Editing a nanobody against a ribonuclease P protein

The target is the ribonuclease P protein component from a Peptococcaceae bacterium.

Target sequence: MGCFNILKKRRDFRKTYAGGKVVADGHLVIYYKANNLGISRFGFSVSKKVGCAVKRNKVRRILKEICRKNQEKFLNGRDYVIVSRPGIVGKSYQKVSEILLSNLRRLG

Starting nanobody, numbered sequentially along the chain: QVQLVESGGGVVQAGGSLRLSCAASGSISSISVMAWYRQAPGNVRRLVAAIRPNGVILNYEDSVRGRFTISRDNAENTVSLQMNSLKPEDTAIYYCNVFDIEDSDDDLDDSWGQGTQVTVSS

Predicted starting complex, target first:
């Protein structure tokens, strides 16, 4: 059993962007950086070009749920920031899950 | 708005080399990461290599590490991909892209060029 930990502080997003590694496809960009906490934390960034606040919140909720359910597929001890491109809008949970999870195989 | 023009693709035999180039024009942030993606038939577009504004390489896809070299010229807003020891598996349409590393709910968009085809024959 593992707690699902959210990355909330702007400083931690900034550190992950600036010093982290990246995997990406045409829909998502995933930055990740080792932390010294022994746990992984997840941050979500949805472009304003995705649409209105309702659409952005829906995308954010979908990405969060996928990460929560699939924590074991991520490297441990990392801060992750998952950024979505506008093309993700309108895709089903299953399709977004396939997209996100396919990137995780490349973490290593 | 950013316009991206890829060039340098072609047909080459396995073991050969190609150099791809991408000219970016329009509003390019000084903090933008420049990257090469590729899309093989029946597959999704995936990141191959990415490079920070300061020239630090963010990543290479494992299958190209040691064979491909990404570089950028900030004065000309260009990114290049030197591809050596090419294999049939490298056959794909190659796209460049630019994305910011700002620390906010930010401004990623779906701006893609037409890409440049690389075909590696055995």
């Amino acid at each position: 059993m593992g707690c699902f930990n959210i990355l909330k502080k702007r400083r931690d997003f900034r550190k992950t962007y600036a010093g982290g590694k990246v995997v990406a496809d045409g829909h998502l960009v995933i930055y990740y950086k080792a932390n010294n906490l022994g746990i992984s934390r997840f941050g979500f960034s949805v472009s304003k070009k995705v649409g209105c606040a309702v659409k952005r919140n829906k995308v954010r909720r979908i990405l969060k749920e996928i990460c929560r359910k699939n924590q074991e597929k991520f490297l441990n001890g990392r801060d992750y920031v998952i950024v979505s491109r506008p093309g993700i809008v309108g895709k089903s949970y299953q399709k977004v899950s396939e997209i996100l999870l396919s990137n995780l195989r490349r973490l290593g | 708005q950013v316009q991206l023009v890829e060039s340098g693709g072609g047909v080459v035999q396995a073991g050969g080399s190609l150099r791809l180039s991408c000219a970016a024009s329009g509003s390019i942030s000084s903090i933008s990461v420049m990257a090469w993606y590729r899309q093989a038939p029946g597959n999704v577009r995936r990141l191959v290599a990415a490079i920070r504004p300061n020239g630090v390489i963010l990543n290479y896809e494992d299958s190209v590490r040691g064979r491909f070299t990404i570089s950028r010229d900030n004065a000309e807003n260009t990114v290049s991909l030197q591809m050596n020891s090419l294999k049939p598996e490298d056959t794909a349409i190659y796209y460049c892209n630019v994305f910011d590393i700002e620390d906010s709910d930010d401004d990623l968009d779906d701006s893609w060029g037409q890409g440049t085809q690389v075909t590696v024959s055995s």

All structures and effects described here are computer predictions, and none has been checked by experiment.

The first candidate combines E102F and D110W, both in CDR3, and predicted affinity falls sharply. In the starting design, the binder's Glu102 only grazes target Tyr17, while its Asp110 rests against target Pro86 and hydrogen-bonds to the backbone of Gly87. Two acids become large aromatics, and the complex can no longer be placed reliably. Either edit could be responsible, and the starting design remains the current lead.

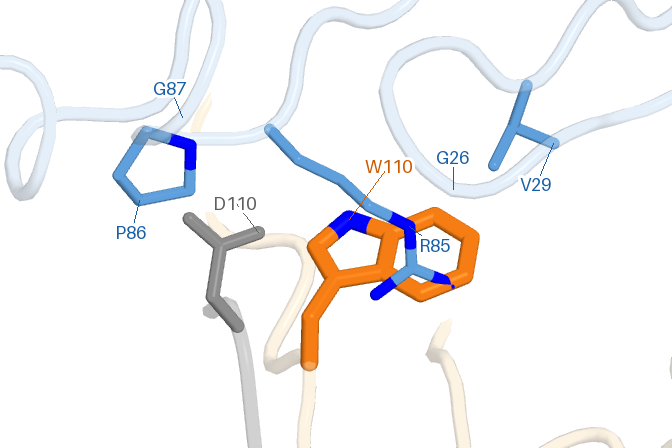
D110W laid onto the earlier pose near target Arg85, Pro86 and Gly87, with the old side chain in gray, the new one in orange and target residues in blue. Only one of the repeated predictions is pictured each time, with dashes for its possible hydrogen bonds; a bond that most other predictions lack is treated as absent in the text.

D110Y by itself underperforms in silico by a wide margin. There is no dependable pose to inspect, but tyrosine removes a negative charge near target Arg85 and replaces the compact group that bonded to the Gly87 backbone with a bulky ring. Charge, size or both may matter. The edit is dropped.

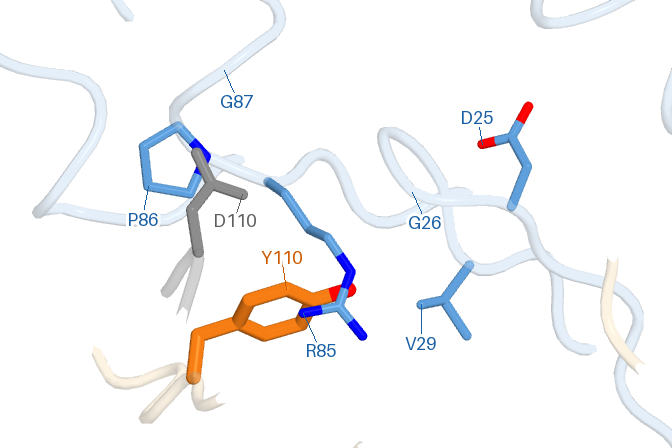
D110Y laid onto the earlier pose, with target Arg85, Pro86 and Gly87.

Pairing S104R with D110Y also makes predicted affinity fall, though less steeply. The binder's Ser104, in CDR3, makes only glancing contact with target Ser45, and Asp110 is again taken from its place at Pro86 and Gly87. Arginine may offset some of the damage, but the pose is too uncertain to show how. Neither edit is kept.

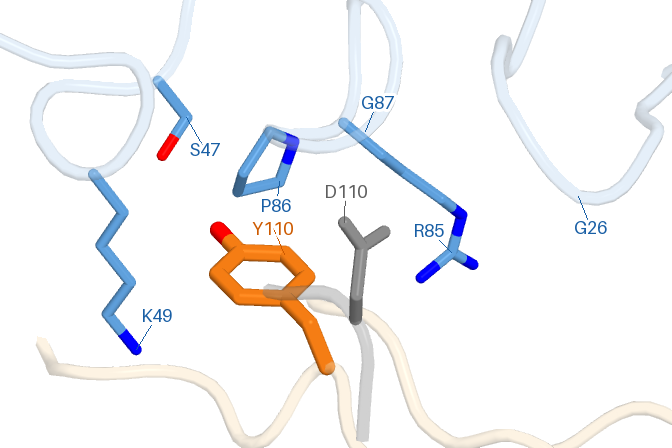
D110Y from the paired edit, laid onto the earlier pose near target Arg85, Pro86 and Gly87.

With S104A, predicted affinity is essentially unchanged. Where serine only brushed target Ser45, alanine sits against Tyr17 and hydrogen-bonds to Ser45 through its backbone. Elsewhere, binder Asp106 gains a salt bridge to target Lys48, while binder Asp103 loses its packing against Arg14. The gains and the loss may cancel, and the serine hydroxyl looks dispensable. The current lead stays.

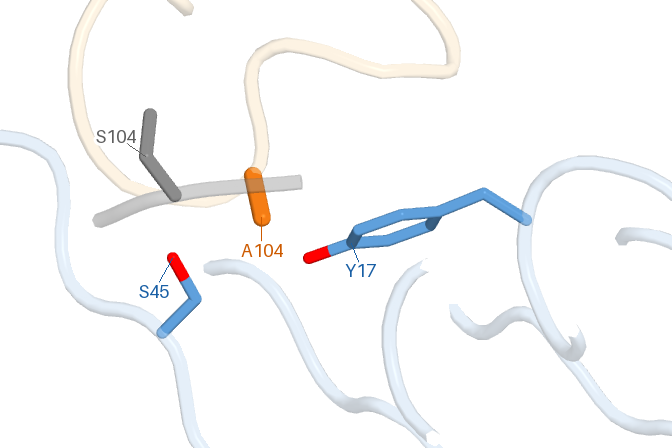
S104A with target Tyr17 and Ser45.

D109N, another CDR3 edit, performs about as well in silico as the current lead. The binder's Asp109 lies against target Lys49, forms a salt bridge with it and bonds to Arg85 through its backbone. Neutral asparagine keeps only a faint contact with Lys49, and the nanobody adopts a different pose. The salt bridge seems replaceable, although the new pose complicates the comparison. The edit is not adopted.

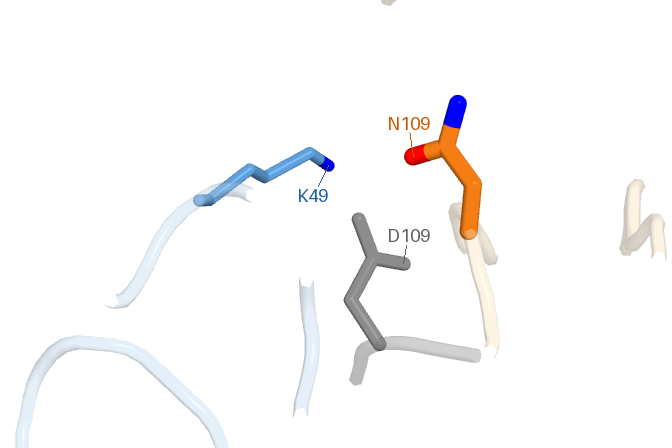
D109N beside target Lys49, with the old binder laid onto the new pose.

Predicted affinity holds steady with D107S. In this CDR3 position, aspartate just reaches target Ser47 and Lys49, and serine makes no consistent contact at all. A side chain doing so little probably has little to lose. The current lead keeps Asp107.

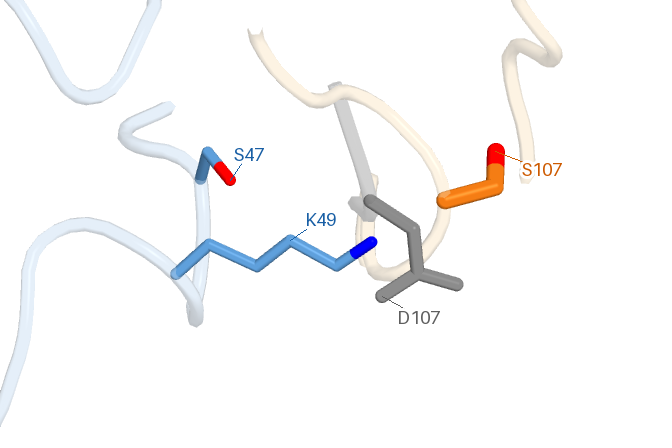
D107S with target Ser47 and Lys49.

The D110S candidate underperforms in silico. It cannot be docked with any certainty, so it is unclear whether anything replaces the aspartate's contacts with target Pro86 and Gly87. Serine is small, which means bulk alone cannot explain the losses at this position. Tryptophan, tyrosine and serine all lack the carboxylate, suggesting that an acid is favored here. Asp110 stays.

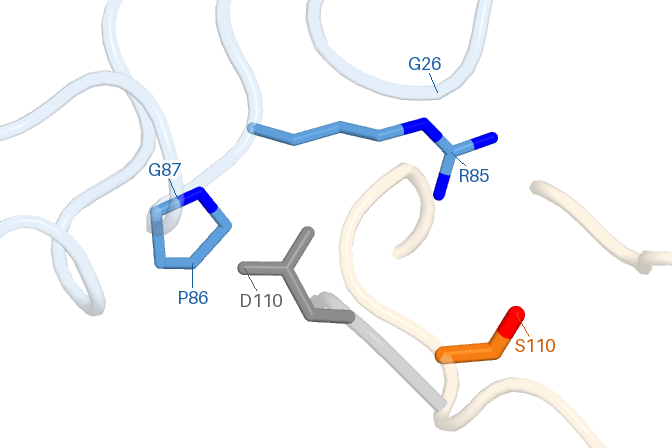
D110S laid onto the earlier pose near target Arg85, Pro86 and Gly87.

L58W together with L108P makes predicted affinity fall. In the current lead, CDR2 Leu58 leans on target Val22, while CDR3 Leu108 nestles against Val29, Val83 and Arg85 and makes a backbone hydrogen bond to Ser47. Tryptophan needs much more room than leucine, and proline restricts the loop and removes a backbone NH. Either could disturb these largely hydrophobic contacts, but no trustworthy pose emerges to tell. Both are discarded.

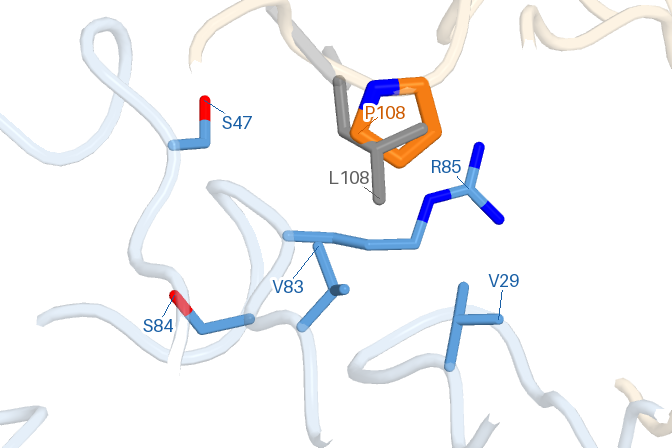
L108P with target Val29, Ser47, Val83 and Arg85.

Next come N59Y and D109E, which underperform in silico. The binder's Asn59, in CDR2, hydrogen-bonds to the backbone of target Val22, and tyrosine is unlikely to reproduce that short-range bond. Glutamate keeps the charge that Asp109 offers to target Lys49 but holds it farther out. The resulting pose is unreliable, the two effects cannot be separated, and the current lead is unchanged.

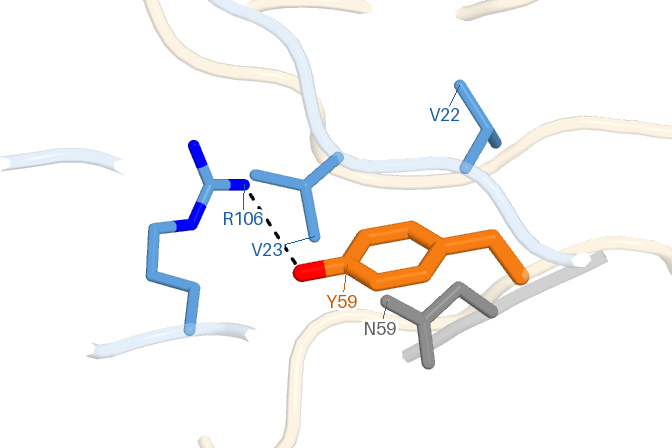
N59Y with target Val22, Val23 and Arg106.

When R52V accompanies D109E, predicted affinity falls. The binder's Arg52, in CDR2, hydrogen-bonds to the backbone of target Tyr17, Ala18 and Gly20 at the end of a helix, where exposed carbonyls typically welcome a positive donor. Valine has neither the reach nor the donors. That is a plausible cause, but the binding mode is unresolved and D109E, which alters the partner of target Lys49, is never tested alone. Neither edit goes forward.

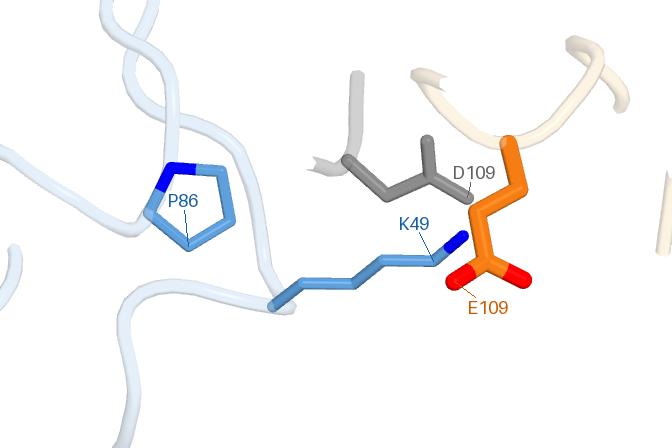
D109E laid onto the earlier pose, with target Lys49 and Pro86.

A candidate carrying D106L and L108E underperforms badly in silico. The binder's Asp106, in CDR3, uses its backbone to bond with target Ser47 and Lys48, and leucine puts a branched, greasy group in that polar setting. Glutamate at 108 brings a charge to the place where leucine met target Val29 and Val83. Both changes look chemically awkward, but without a credible pose neither can be singled out. The pair is rejected.

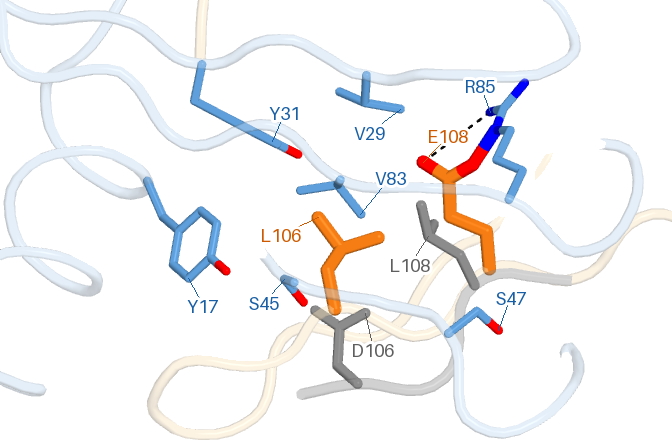
L108E and D106L with target Tyr17, Val29, Ser45, Ser47 and Val83.

With D106G, predicted affinity rises sharply. The backbone at binder position 106 gives up its bonds to target Ser47 and Lys48 and bonds to Ser45 instead. Binder Asp110 gains a salt bridge to target Arg85. Meanwhile, binder Asn97 loses its hydrogen bond to Arg85, and Leu108 and Asp109 lose their packing against target Val29 and Lys49, respectively. Glycine allows backbone angles that other residues resist, so it may let CDR3 settle into a better fit despite those losses. This candidate becomes the current lead.

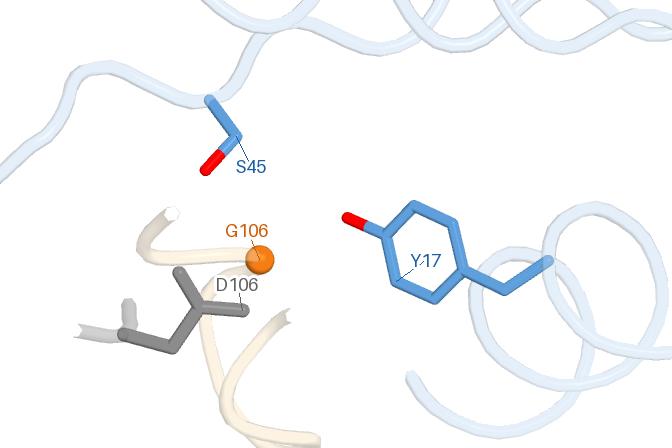
D106G with target Tyr17 and Ser45, the old binder laid onto the new pose.

R52F on this background sends predicted affinity steeply down. Phenylalanine cannot donate the hydrogen bonds that arginine makes to the backbone of target Tyr17, Ala18 and Gly20, and the nanobody no longer finds a well-defined position. This time the edit stands alone. Taken with the valine candidate, it suggests that the helix end needs a long polar donor, for which hydrophobic contact is a poor substitute. Arg52 is retained.

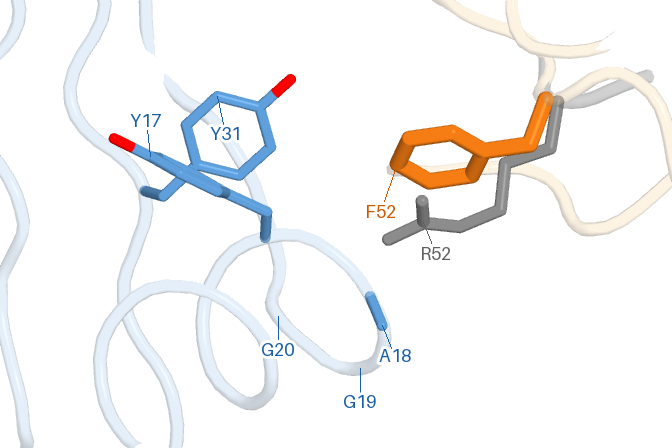
R52F laid onto the earlier pose, with target Tyr17, Ala18, Gly19 and Gly20.

The CDR3 pair F99Y and D107E outperforms the current lead in silico. Binder Phe99 now only skims target Tyr31 and Arg85, whereas tyrosine both rests against Tyr31 and hydrogen-bonds to it. Glutamate at 107 does what aspartate does in the current lead, lying along target Lys48 and bonding to its backbone. Binder Asp105 also gains a salt bridge to Lys48. The added hydroxyl and the new charge pair are both plausible contributors, though neither edit is isolated. Both edits enter the current lead.

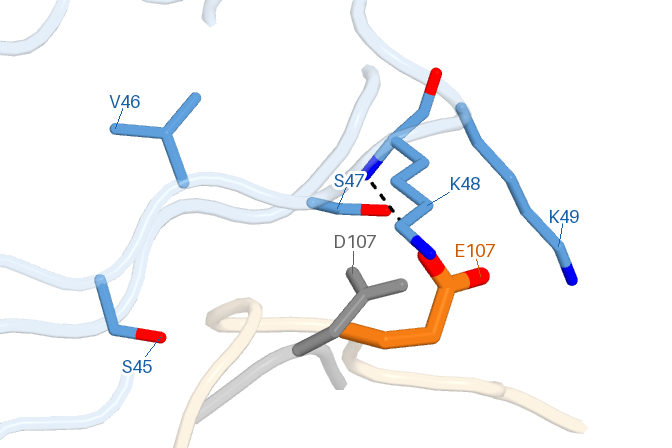
D107E with target Ser47, Lys48 and Lys49.

Y99P with D103P brings a large fall in predicted affinity. Binder Tyr99 loses its hydrogen bond and close fit with target Tyr31, and CDR3 Asp103 loses its salt bridge and packing with Arg14. Each proline keeps only a marginal contact. Binder Arg52 also trades its bond to the target Tyr17 backbone for one to Gly19, and framework Tyr37 pulls away from target Asp25. New contact between binder Val44 and target His27 does not compensate. The prolines may distort CDR3 as well as remove useful side chains, and both are dropped.

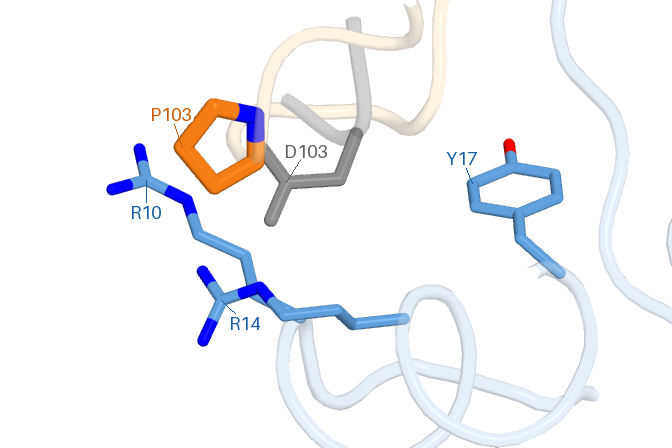
D103P with target Arg10, Arg14 and Tyr17.

The combination of L58I and D105S strongly underperforms in silico. Binder residue 58 moves from target Val22 to Ala18, and serine at 105 loses the salt bridge to Lys48 without finding another steady partner. The pose shifts, costing binder Arg52 its bond to the target Gly20 backbone and Tyr99 its packing against Tyr31. Isoleucine branches closer to the backbone than leucine and may fit differently, but the lost charge could matter just as much. The current lead stands.

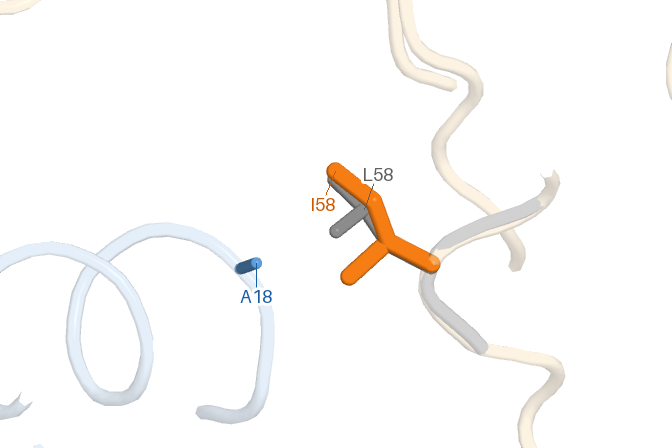
L58I with target Ala18, the old binder laid onto the new pose.

D103E and D110E each lengthen an acid by one carbon, and predicted affinity rises. Binder Glu103 still lies against target Arg14, loses the salt bridge to it and gains a backbone hydrogen bond to Arg10. Binder Glu110 keeps the salt bridge to target Arg85 but packs less closely against it. These contacts do not clearly explain the gain, and neither edit can take sole credit. Both are carried forward.

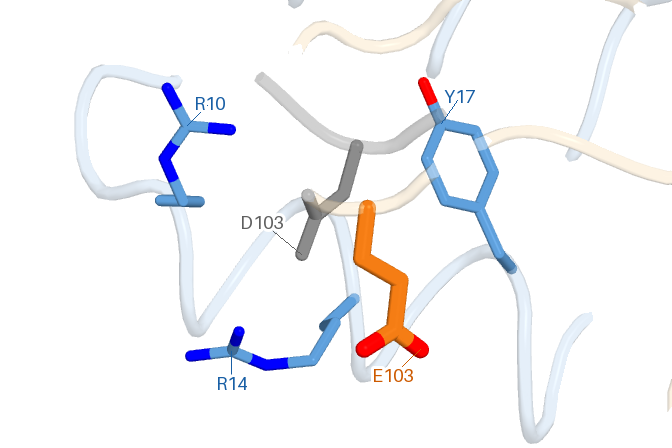
D103E with target Arg10, Arg14 and Tyr17.

That candidate is the best overall. It carries F99Y, D103E, D106G, D107E and D110E, has a confidently modelled interface and far outperforms the starting design in silico.

Final nanobody: QVQLVESGGGVVQAGGSLRLSCAASGSISSISVMAWYRQAPGNVRRLVAAIRPNGVILNYEDSVRGRFTISRDNAENTVSLQMNSLKPEDTAIYYCNVYDIEESDGELDESWGQGTQVTVSS

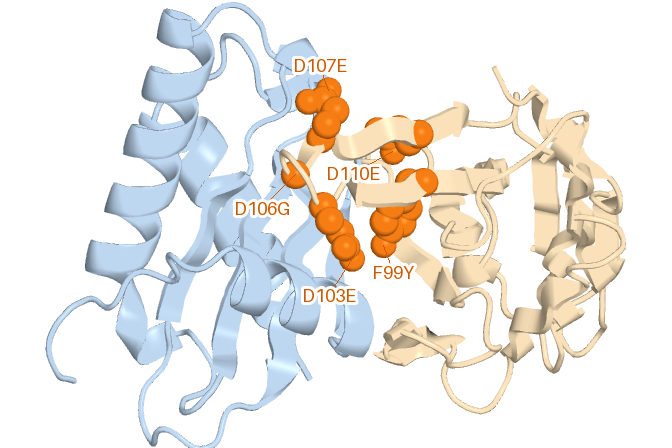
The final complex, with the target in pale blue, the binder in pale orange and the side chains that differ from the start as orange spheres.

For this target, the predictions favor an acidic, adaptable CDR3 facing the basic surface. That means glycine at binder position 106, the one edit that helps on its own, and an acid at 110 for target Arg85. The best design also has acids at 103 near target Arg14 and at 105 and 107 beside Lys48, along with tyrosine at 99 for Tyr31, though the evidence for these comes from paired edits. Positions 104 and 109 accept the mild substitutions tested singly, as does 107 on the starting design.

The predictions also favor keeping binder Arg52 for the target's helix end at Tyr17 to Gly20, Leu58 and Asn59 for Val22, and Leu108 for Val83 and Arg85. Framework Tyr37, Arg45, Leu47 and Trp112 contact the target's Val22 to Gly26 stretch and Arg85, but are never varied. The clearest things to avoid are an uncharged residue at 110 and a hydrophobic one at 52. Prolines in CDR3, a charge at 108 and replacements at 58 or 59 also look unfavorable, with the caveat that each appears only alongside another edit.